The target is a DUF1349 domain-containing protein from Lactobacillaceae, and the sequence shown may be one domain of it. The binder is a 91-residue minibinder.

Target sequence: MLKNFTWVNEPKKFTISSNNQLELITENGTDLWQRTHYGFSVTNAPMFMESVTSKNFTFSVKTAFQSNFLYDQCGIIVYIDNDNWAKFSSEFENTSFQRLGGVVTKSGYSDWATTDISSKINEIYYRINRQENDFIVEASYDGENYFQLRIFNLNYDEPITKISIGVYGCSPQGDGFKSTFTNFVLSENNN

Starting binder sequence: GSSSEERRREARARLLRAIERMKAFLPELEEAAANAGDDKKARREEAVAEHERYYEQILAEAKQARTSAEFSLLTRWISYLIAKYRKLMEQ

Folding the sequences together gives this model.
């Protein structure tokens, strides 16, 4: 239910419909990256998220996107603070390929991994499973057959008492594109 | 798709164009500082100095960069800096 979701870096244009659909128009000059390699930091991307206190949950969403410029991206995010988060998306490169993958930022340093996929793909499902401080992220093109993207840990000096989970979209260079998020599911895992 | 070397050359070309945009942005930022009211002038003058310093740093890093990933990160850094300073000028 999107009623419990709130914005960090609220965008100028978005629509939340009665069928639990978010349409986000991304904004120019927005991104998420911390320090690695050249030392620069940017954390201004719009994020639409719910705080979750359960240490064991699964969150999934469908993305549909009309990316039209280099680095345009939308996807799923796990967020603790500006120095501890993980984003997963497909980043537009050109009409031939885009870069599916993500960035895990832990203790203020970003770790980035991608794989090339066809730019003809314009719908991607993401699923994040949390067990304590460990996360498994998967993607799917049909919402049924999931493949692994990343397994990672967000353990650091302080206990994690709350995590925000949701979606994001940004346009580091482009003027903005429409991203649509549907099929939101959040469930607690008992196993 | 494109070959690995072709993708690398494309990423480098994009970085070179971004560097030119960063250079061309400096007069806009200087004008905003010169026209600023007392309460904003110091921050805008600091932004001019920061932009010039980062431009020189980015030029140096671009000479050393070899990979598509390095070119892409430098391009994103430039994009963020320009966007940051444009937002500062709107305030």
């Amino acid at each position: 239910m999107l009623k419990n979701f709130t914005w960090v870096n609220e965008p100028k244009k978005f629509t939340i419909s009665s069928n639990n659909q978010l349409e986000l128009i991304t904004e120019n000059g927005t991104d998420l990256w911390q320090r690695t390699h050249y030392g620069f930091s940017v954390t201004n991307a719009p994020m639409f998220m719910e705080s979750v206190t359960s240490k064991n949950f699964t969150f999934s969403v469908k993305t549909a996107f009309q990316s039209n410029f280099l680095y345009d991206q939308c996807g799923i995010i796990v967020y603790i603070d500006n120095d501890n988060w993980a984003k997963f998306s497909s980043e537009f490169e050109n009409t031939s390929f885009q870069r599916l993958g993500g960035v895990v930022t832990k203790s203020g340093y970003s770790d980035w991994a991608t794989t090339d996929i066809s730019s003809k793909i314009n719908e991607i499902y993401y699923r994040i499973n949390r067990q304590e401080n460990d996360f498994i992220v998967e993607a799917s093109y049909d919402g049924e057959n999931y493949f692994q993207l990343r397994i990672f840990n967000l353990n650091y000096d302080e206990p994690i008492t709350k995590i925000s989970i949701g979606v994001y979209g940004c346009s580091p260079q482009g003027d903005g594109f429409k991203s649509t998020f549907t099929n939101f599911v959040l469930s607690e895992n008992n196993n | 798709g494109s070959s690995s070397e072709e993708r690398r050359r494309e990423a480098r070309a994009r970085l070179l164009r971004a560097i030119e945009r960063m250079k061309a942005f400096l007069p806009e930022l200087e004008e905003a500082a010169a026209n600023a009211g007392d309460d904003k002038k110091a921050r805008r003058e600091e932004a001019v100095a920061e932009h010039e310093r980062y431009y020189e740093q980015i030029l140096a890093e671009a000479k050393q960069a070899r990979t598509s990933a390095e070119f892409s990160l430098l391009t994103r850094w430039i994009s963020y800096l320009i966007a940051k300073y444009r937002k500062l000028m709107e305030q």

Every structure and every verdict on binding below comes from computation, not from experiment.

## Candidate 1: p.Ala65His with p.Glu70Tyr

Entry for the p.Ala65His and p.Glu70Tyr variant of the starting binder, the first parent. Predicted verdict: a severely impaired binder, so the parent stays. In the parent, Glu70 on helix 3 rests against the target's His37 and Tyr38, while Ala65, in the loop before that helix, only grazes Tyr38. With both swaps in place, the prediction no longer settles on a dependable placement for the binder. Tyr70 gives up a negative charge and adds bulk, which may suit this spot poorly, but the pair cannot be separated here.

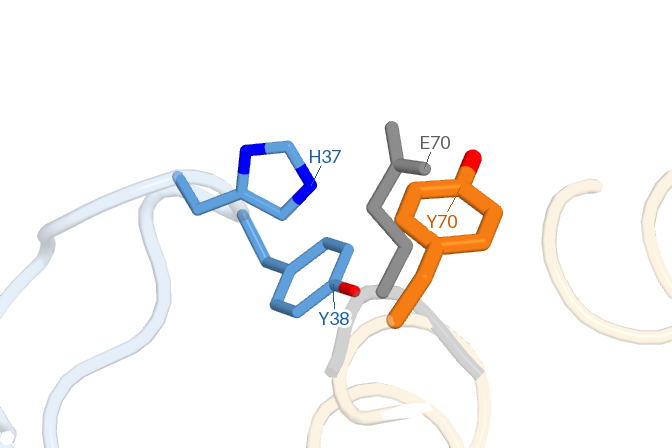
p.Glu70Tyr in close-up, with the old side chain in gray, the new one in orange and the target's His37 and Tyr38 in blue. Here and below, any dashes link polar atoms that lie close in one sampled model; the text goes by what most predictions agree on, which may be fewer bonds.

## Candidate 2: p.Ser79Asn

The p.Ser79Asn variant is predicted to bind about as strongly as the parent, which is retained. Ser79 sits on helix 3 and hydrogen-bonds to the target's Gln173. Asn79 keeps a hydrogen bond to that residue and also lies against Gln173 and its neighbor Pro172. Both side chains are small to medium, polar and uncharged, which probably explains why one can stand in for the other. The extra contact brings no predicted benefit.

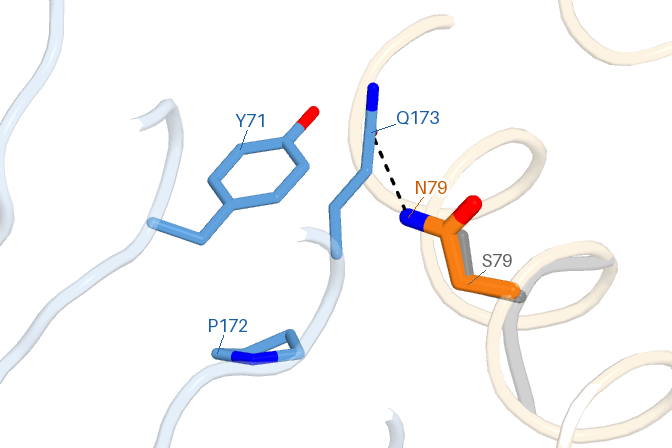
p.Ser79Asn beside the target's Tyr71, Pro172 and Gln173.

## Candidate 3: p.Glu61Ala with p.Ala65Asn

Once p.Glu61Ala and p.Ala65Asn are introduced together, the interaction between binder and target is predicted to weaken greatly. The parent stays in place. Glu61, on helix 2, lies against the target's Tyr38, and Ala65 comes only marginally close to the same residue. The doubly swapped binder has no reliable modelled position on the target. Alanine at 61 offers much less side chain to cover Tyr38, a plausible contributor, though the swap at 65 may share the blame.

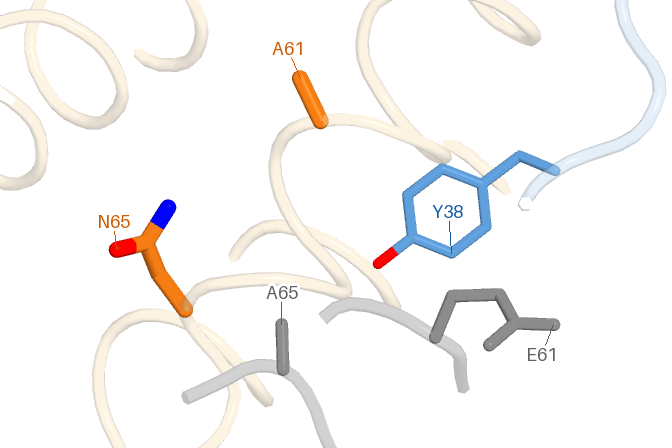
p.Glu61Ala and p.Ala65Asn laid onto the parent's pose, near the target's Tyr38.

## Candidate 4: p.Glu10Trp with p.Arg76Leu

After p.Glu10Trp and p.Arg76Leu, the binder is expected to show a large loss in affinity relative to the parent, which is kept. Arg76, on helix 3, forms salt bridges with the target's Asp31 and Glu91 and lies against Tyr71 and Trp112, although the like-charged Lys87 is also close. Glu10, on helix 1, is merely near the target's Asn94. No trustworthy pose emerges for the variant. Leucine cannot pair with the two acids, a likely part of the problem, but the effect of Trp10 is not isolated.

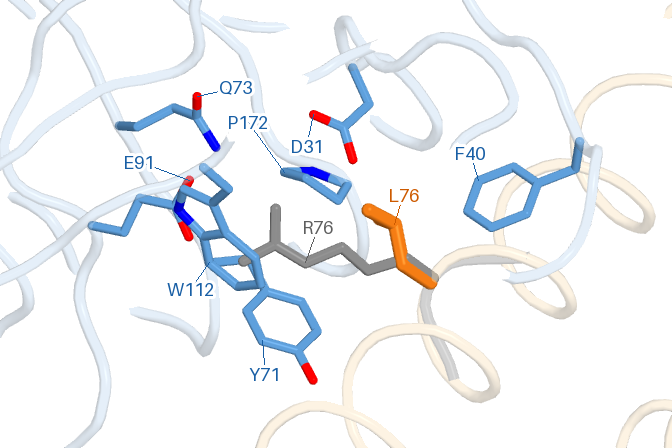
p.Arg76Leu laid onto the parent's pose, among the target's Asp31, Phe40, Tyr71, Gln73, Glu91, Trp112 and Pro172.

## Candidate 5: p.Arg14Val with p.Ala83Ser

Entry for the p.Arg14Val and p.Ala83Ser variant. Predicted verdict: an equivalent binder, and the parent is unchanged. Arg14, on helix 1, touches the target's Leu70 and reaches Glu93 through both a salt bridge and a hydrogen bond to its backbone. Val14 keeps only the Leu70 contact. On helix 3, Ser83 stays against the target's Gly29, as Ala83 did. Elsewhere, the binder's Thr75 gains contacts with Tyr71 and Gln173, while Glu70 loses its contact with His37. The polar links to Glu93 seem dispensable, perhaps because the nonpolar contact with Leu70 survives.

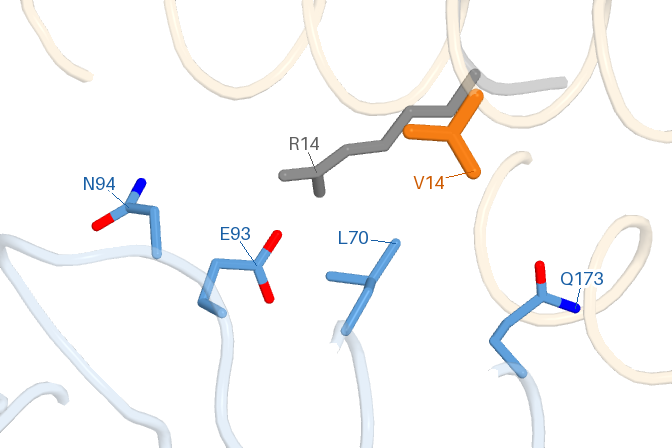
p.Arg14Val near the target's Leu70, Glu93, Asn94 and Gln173.

## Candidate 6: p.Glu61Trp with p.Trp77Tyr

The p.Glu61Trp and p.Trp77Tyr variant is predicted to bind more strongly than the parent. It becomes the new parent, carrying both swaps forward. On helix 2, Trp61 keeps the contact with the target's Tyr38 that Glu61 had. On helix 3, Trp77 touched Tyr38 and Phe40, and Tyr77 retains only Phe40. The binder's Tyr80 gains Asn44, Leu73 lets go of Phe40, and Arg76 is no longer crowded by the target's Lys87. An aromatic side chain at 61 is a natural match for Tyr38, but the gain belongs to the pair and cannot be divided.

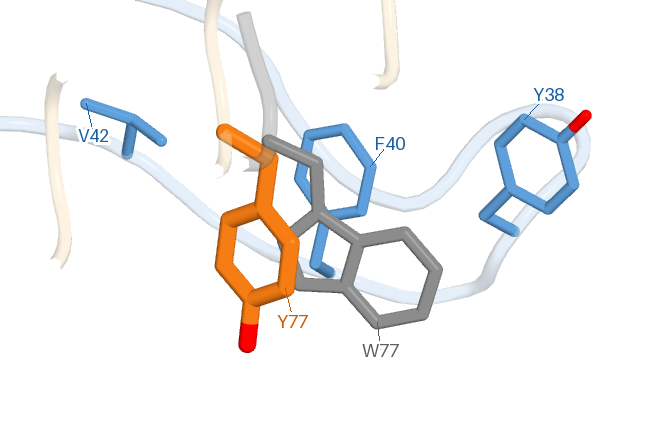
p.Trp77Tyr beside the target's Tyr38, Phe40 and Val42.

## Candidate 7: p.Arg76Met

Once p.Arg76Met is introduced, the interaction between binder and target is predicted to weaken, clearly though not catastrophically. The parent is retained. Arg76 bridges to the target's Asp31 and Glu91 and rests on Tyr71 and Trp112. Met76 instead lies against Asp31, Trp33, Phe40 and Val42, so it has plenty of neighbors but no charge to offer the acids. Two salt bridges on helix 1 also disappear, Arg7 with Asp116 and Arg14 with Glu93. The lost charge pairing probably outweighs the new nonpolar contacts.

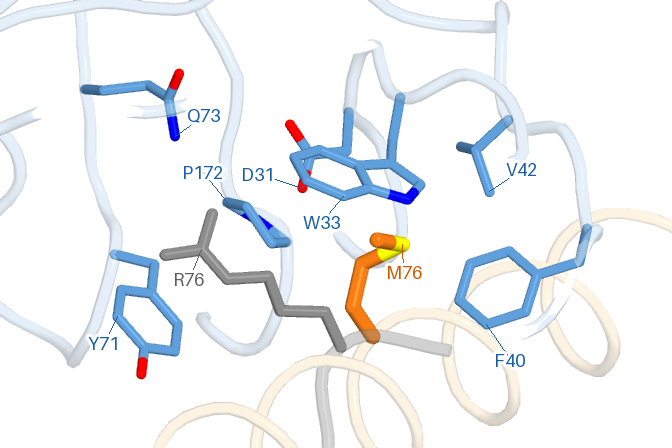
p.Arg76Met with the target's Asp31, Trp33, Phe40, Val42, Tyr71, Gln73 and Pro172.

## Candidate 8: p.Leu74Lys

After p.Leu74Lys, the binder is expected to show a large loss in affinity relative to the parent, which remains in use. Leu74, on helix 3, lies against the target's Tyr38, a residue that Leu73 and Trp61 also contact. With lysine there, the prediction cannot place the binder with any assurance. This is a single swap, so the effect belongs to position 74. A charged side chain probably fits poorly where a nonpolar one had met an aromatic ring.

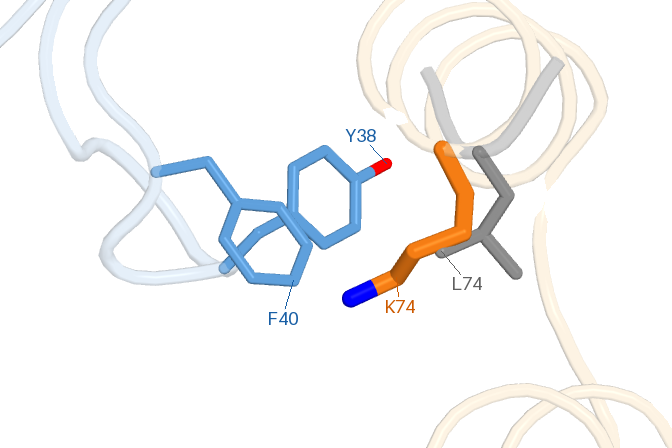
p.Leu74Lys close to the target's Tyr38 and Phe40.

## Candidate 9: p.Arg76Glu

Entry for the p.Arg76Glu variant. Predicted verdict: a severely impaired binder, and the parent stands. The swap reverses the charge of a helix 3 residue that forms salt bridges with the target's Asp31 and Glu91. Glu76 would bring a third negative charge to the two already there, and the modelled complex loses its well-defined arrangement. Repulsion is the likely reason. The predicted damage is greater than with the uncharged methionine at this position.

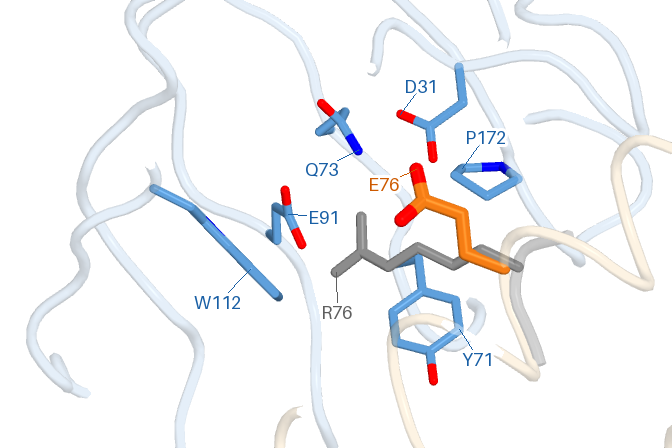
p.Arg76Glu laid onto the parent's pose, near the target's Asp31, Tyr71, Gln73, Glu91, Trp112 and Pro172.

## Candidate 10: p.Arg14His with p.Glu70Arg

The p.Arg14His and p.Glu70Arg variant is predicted to bind far less strongly than the parent, which is kept. In this parent, Arg14 touches the target's Leu70 and holds Glu93 by a salt bridge and a hydrogen bond to its backbone. Glu70 both touches and hydrogen-bonds to His37. The variant yields no dependable pose, so no replacement contacts can be read. Arg70 reverses the charge facing His37, which may be harmful, but this candidate alone cannot say which swap matters.

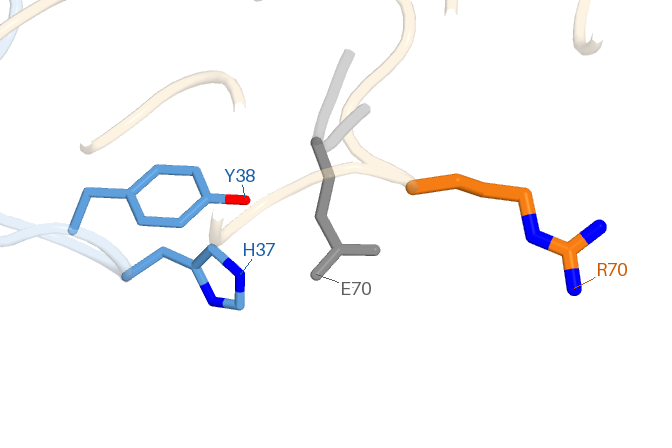
p.Glu70Arg laid onto the parent's pose, beside the target's His37 and Tyr38.

## Candidate 11: p.Glu70Pro with p.Tyr77Gln

Once p.Glu70Pro and p.Tyr77Gln are introduced, the interaction between binder and target is predicted to weaken greatly, and the parent is unchanged. Glu70 hydrogen-bonds to the target's His37, and Tyr77 lies against Phe40. Both are on helix 3, and neither contact can be traced in the variant, whose placement is uncertain. Proline is a poor helix former and cannot replace glutamate's polar group, while glutamine lacks tyrosine's aromatic ring. Either loss could contribute.

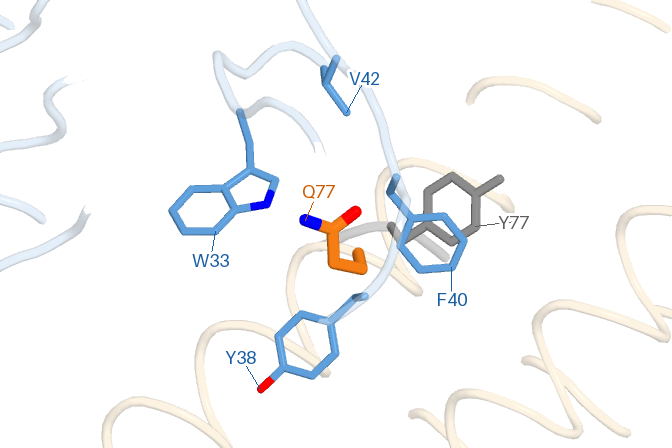
p.Tyr77Gln near the target's Trp33, Tyr38, Phe40 and Val42.

## Candidate 12: p.Leu74Tyr with p.Arg76Gly

After p.Leu74Tyr and p.Arg76Gly, the binder is expected to show a large loss in affinity relative to the parent, which carries on. Leu74 contacts the target's Tyr38, and Arg76 pairs with Asp31 and Glu91 while covering Tyr71 and Trp112. The variant has no convincing pose. Glycine has no side chain with which to make any of Arg76's contacts, a probable cause of trouble. Whether Tyr74 helps or hurts is hidden by the pairing.

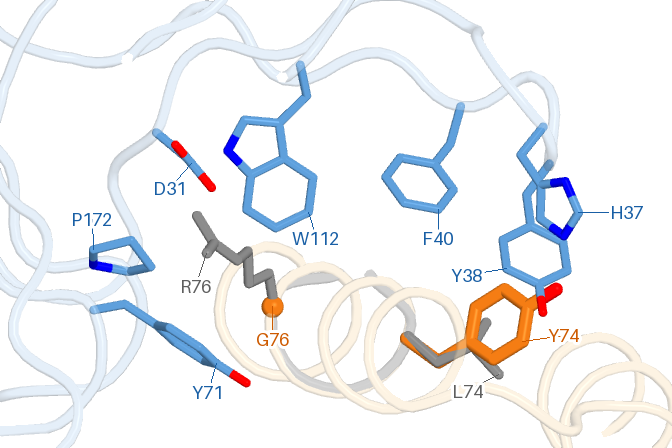
p.Leu74Tyr and p.Arg76Gly laid onto the parent's pose, among the target's Asp31, His37, Tyr38, Phe40, Tyr71, Trp112 and Pro172.

## Candidate 13: p.Ser72Thr

Entry for the p.Ser72Thr variant. Predicted verdict: an improved binder, which becomes the new parent. Ser72, on helix 3, touches the target's Tyr71 and hydrogen-bonds to it. Thr72 loses that hydrogen bond but keeps the contact and adds one with Trp112. Not every change is favorable: Leu73 leaves His37, Arg76 leaves Trp112, and Arg76 again sits near the like-charged Lys87. Threonine's extra methyl group, set against two aromatic residues, may account for the gain.

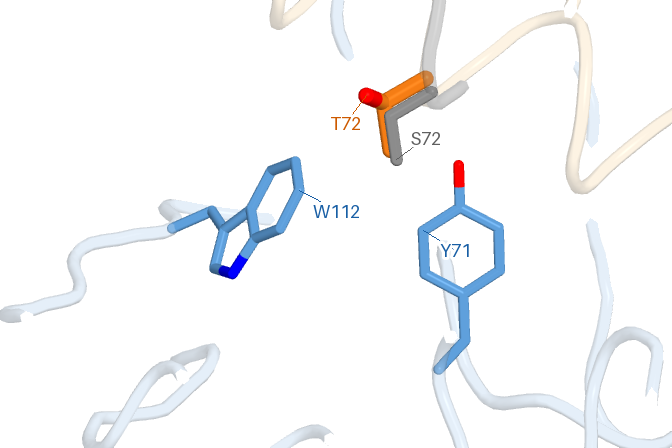
p.Ser72Thr beside the target's Tyr71 and Trp112.

## Candidate 14: p.Arg14His

The p.Arg14His variant is predicted to bind about as strongly as the parent, which is retained. Arg14 touches the target's Leu70 and forms a salt bridge with Glu93. His14 keeps the first contact and loses the second. The binder's Glu10 now lies near Glu93, an unfavorable pairing of like charges, while Thr75 gains a contact with Tyr71. As with valine at this position, keeping Leu70 covered appears to be enough.

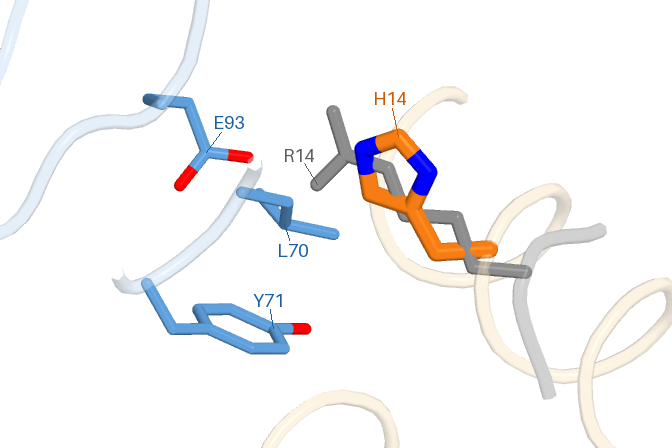
p.Arg14His near the target's Leu70, Tyr71 and Glu93.

## Candidate 15: p.Asp39Ser

Once p.Asp39Ser is introduced, the interaction between binder and target is predicted to persist essentially unaltered, and the parent stays. Asp39 lies in a loop of the binder and has no lasting contact with the target. Neither does Ser39. Removing a charge that makes no contact would be expected to matter little.

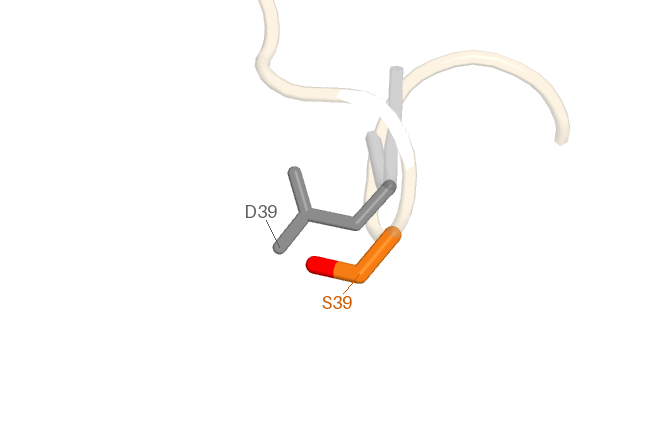
p.Asp39Ser in its loop, with no target residue close enough to be drawn.

## Candidate 16: p.Arg76Gly

After p.Arg76Gly, the binder is expected to show a large loss in affinity relative to the parent, which is kept. In this parent, Arg76 bridges to the target's Asp31 and Glu91 and lies against Tyr71 and Pro172, with Lys87 nearby. In the variant the whole binder is modelled in a different place, where Gly76 makes no more than a marginal approach to the target's Ile121. Made alone, the swap suggests that losing the arginine side chain is sufficient to undo the predicted arrangement.

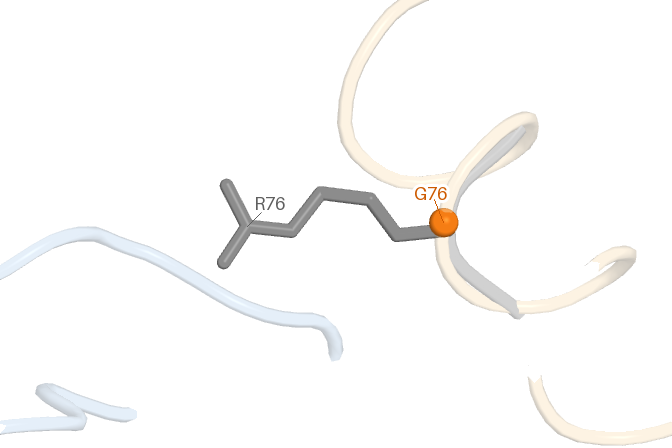
p.Arg76Gly with the old binder laid onto the new pose, where no target residue is close enough to be drawn.

## Candidate 17: p.Glu70Gln

Entry for the p.Glu70Gln variant. Predicted verdict: an equivalent binder, with the parent unchanged. Glu70 hydrogen-bonds to the target's His37 and touches both His37 and Tyr38. Gln70 does all of this too, and the binder's Leu73 gains a contact with His37. Glutamine is close to glutamate in size and still polar, so the negative charge itself seems unnecessary here.

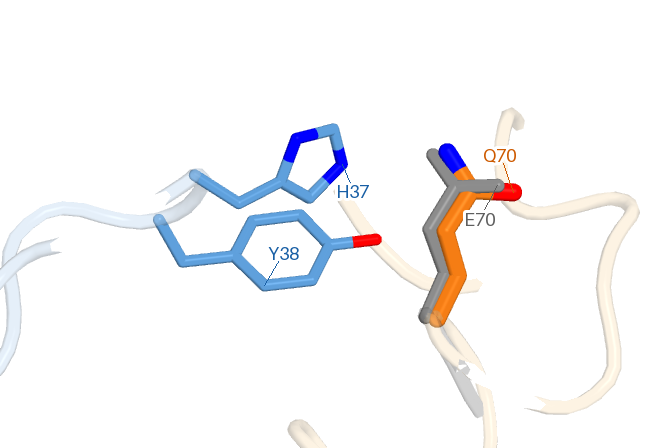
p.Glu70Gln beside the target's His37 and Tyr38.

## Candidate 18: p.Arg14His with p.Arg17Ala

The p.Arg14His and p.Arg17Ala variant is predicted to bind about as strongly as the parent, which is not replaced. His14 again keeps the target's Leu70 and gives up the salt bridge with Glu93. Arg17, also on helix 1, has no steady target contact, and neither does Ala17. The side effects match those of p.Arg14His alone: Glu10 near Glu93, and Thr75 against Tyr71. Trimming a side chain that does not touch the target adds no visible cost.

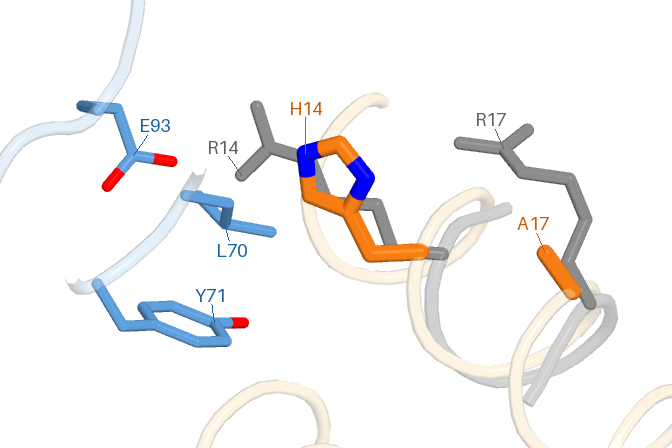
p.Arg14His and p.Arg17Ala near the target's Leu70, Tyr71 and Glu93.

## The best design

The best predicted binder is the parent from p.Ser72Thr, which also carries p.Glu61Trp and p.Trp77Tyr.

Final binder sequence: GSSSEERRREARARLLRAIERMKAFLPELEEAAANAGDDKKARREEAVAEHERYYEQILAWAKQARTSAEFTLLTRYISYLIAKYRKLMEQ

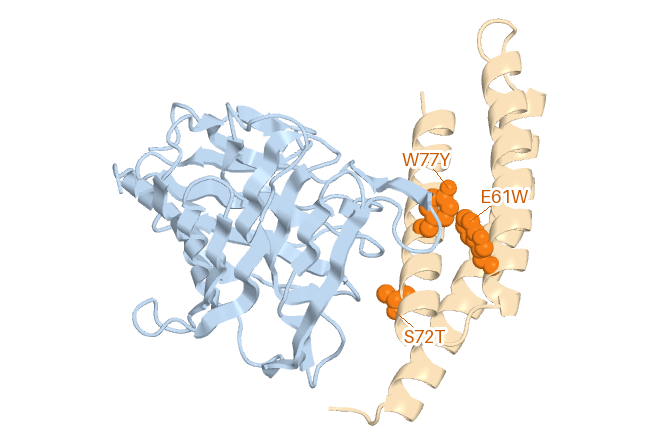
The whole final complex, with the target in pale blue, the binder in pale orange and the side chains that differ from the start as orange spheres.

## What this target wants from a binder

The predictions favor a third helix that carries most of the interface. Its most demanding position is 76, which calls for arginine facing the target's Asp31 and Glu91. Methionine costs affinity in the predictions, and glutamate or glycine costs far more. Leucine also appears in a failing pair.

Around the target's Tyr38, the predictions favor nonpolar or aromatic cover. Position 74 should stay leucine rather than lysine, while tyrosine there remains unresolved. Tryptophan at 61 and tyrosine at 77 are favored as a pair, without showing how much each contributes. Position 72 favors threonine, against Tyr71 and Trp112.

Position 70 wants a polar side chain that can hydrogen-bond to His37, and glutamate and glutamine are predicted to serve equally. Tyrosine, arginine and proline there all occur in failing pairs. For arginine the suspicion is stronger, because its partner swap, p.Arg14His, is tolerated alone in a later parent.

Other positions are more forgiving. Position 14 seems to need only to keep touching Leu70, position 79 accepts serine or asparagine near Gln173, and serine at 83 is tolerated alongside valine at 14. Positions 39 and 17, which make no steady contact with the target, show no predicted gain from the swaps tried. Above all, the predictions advise against removing or reversing the positive charge at 76, or placing lysine at 74.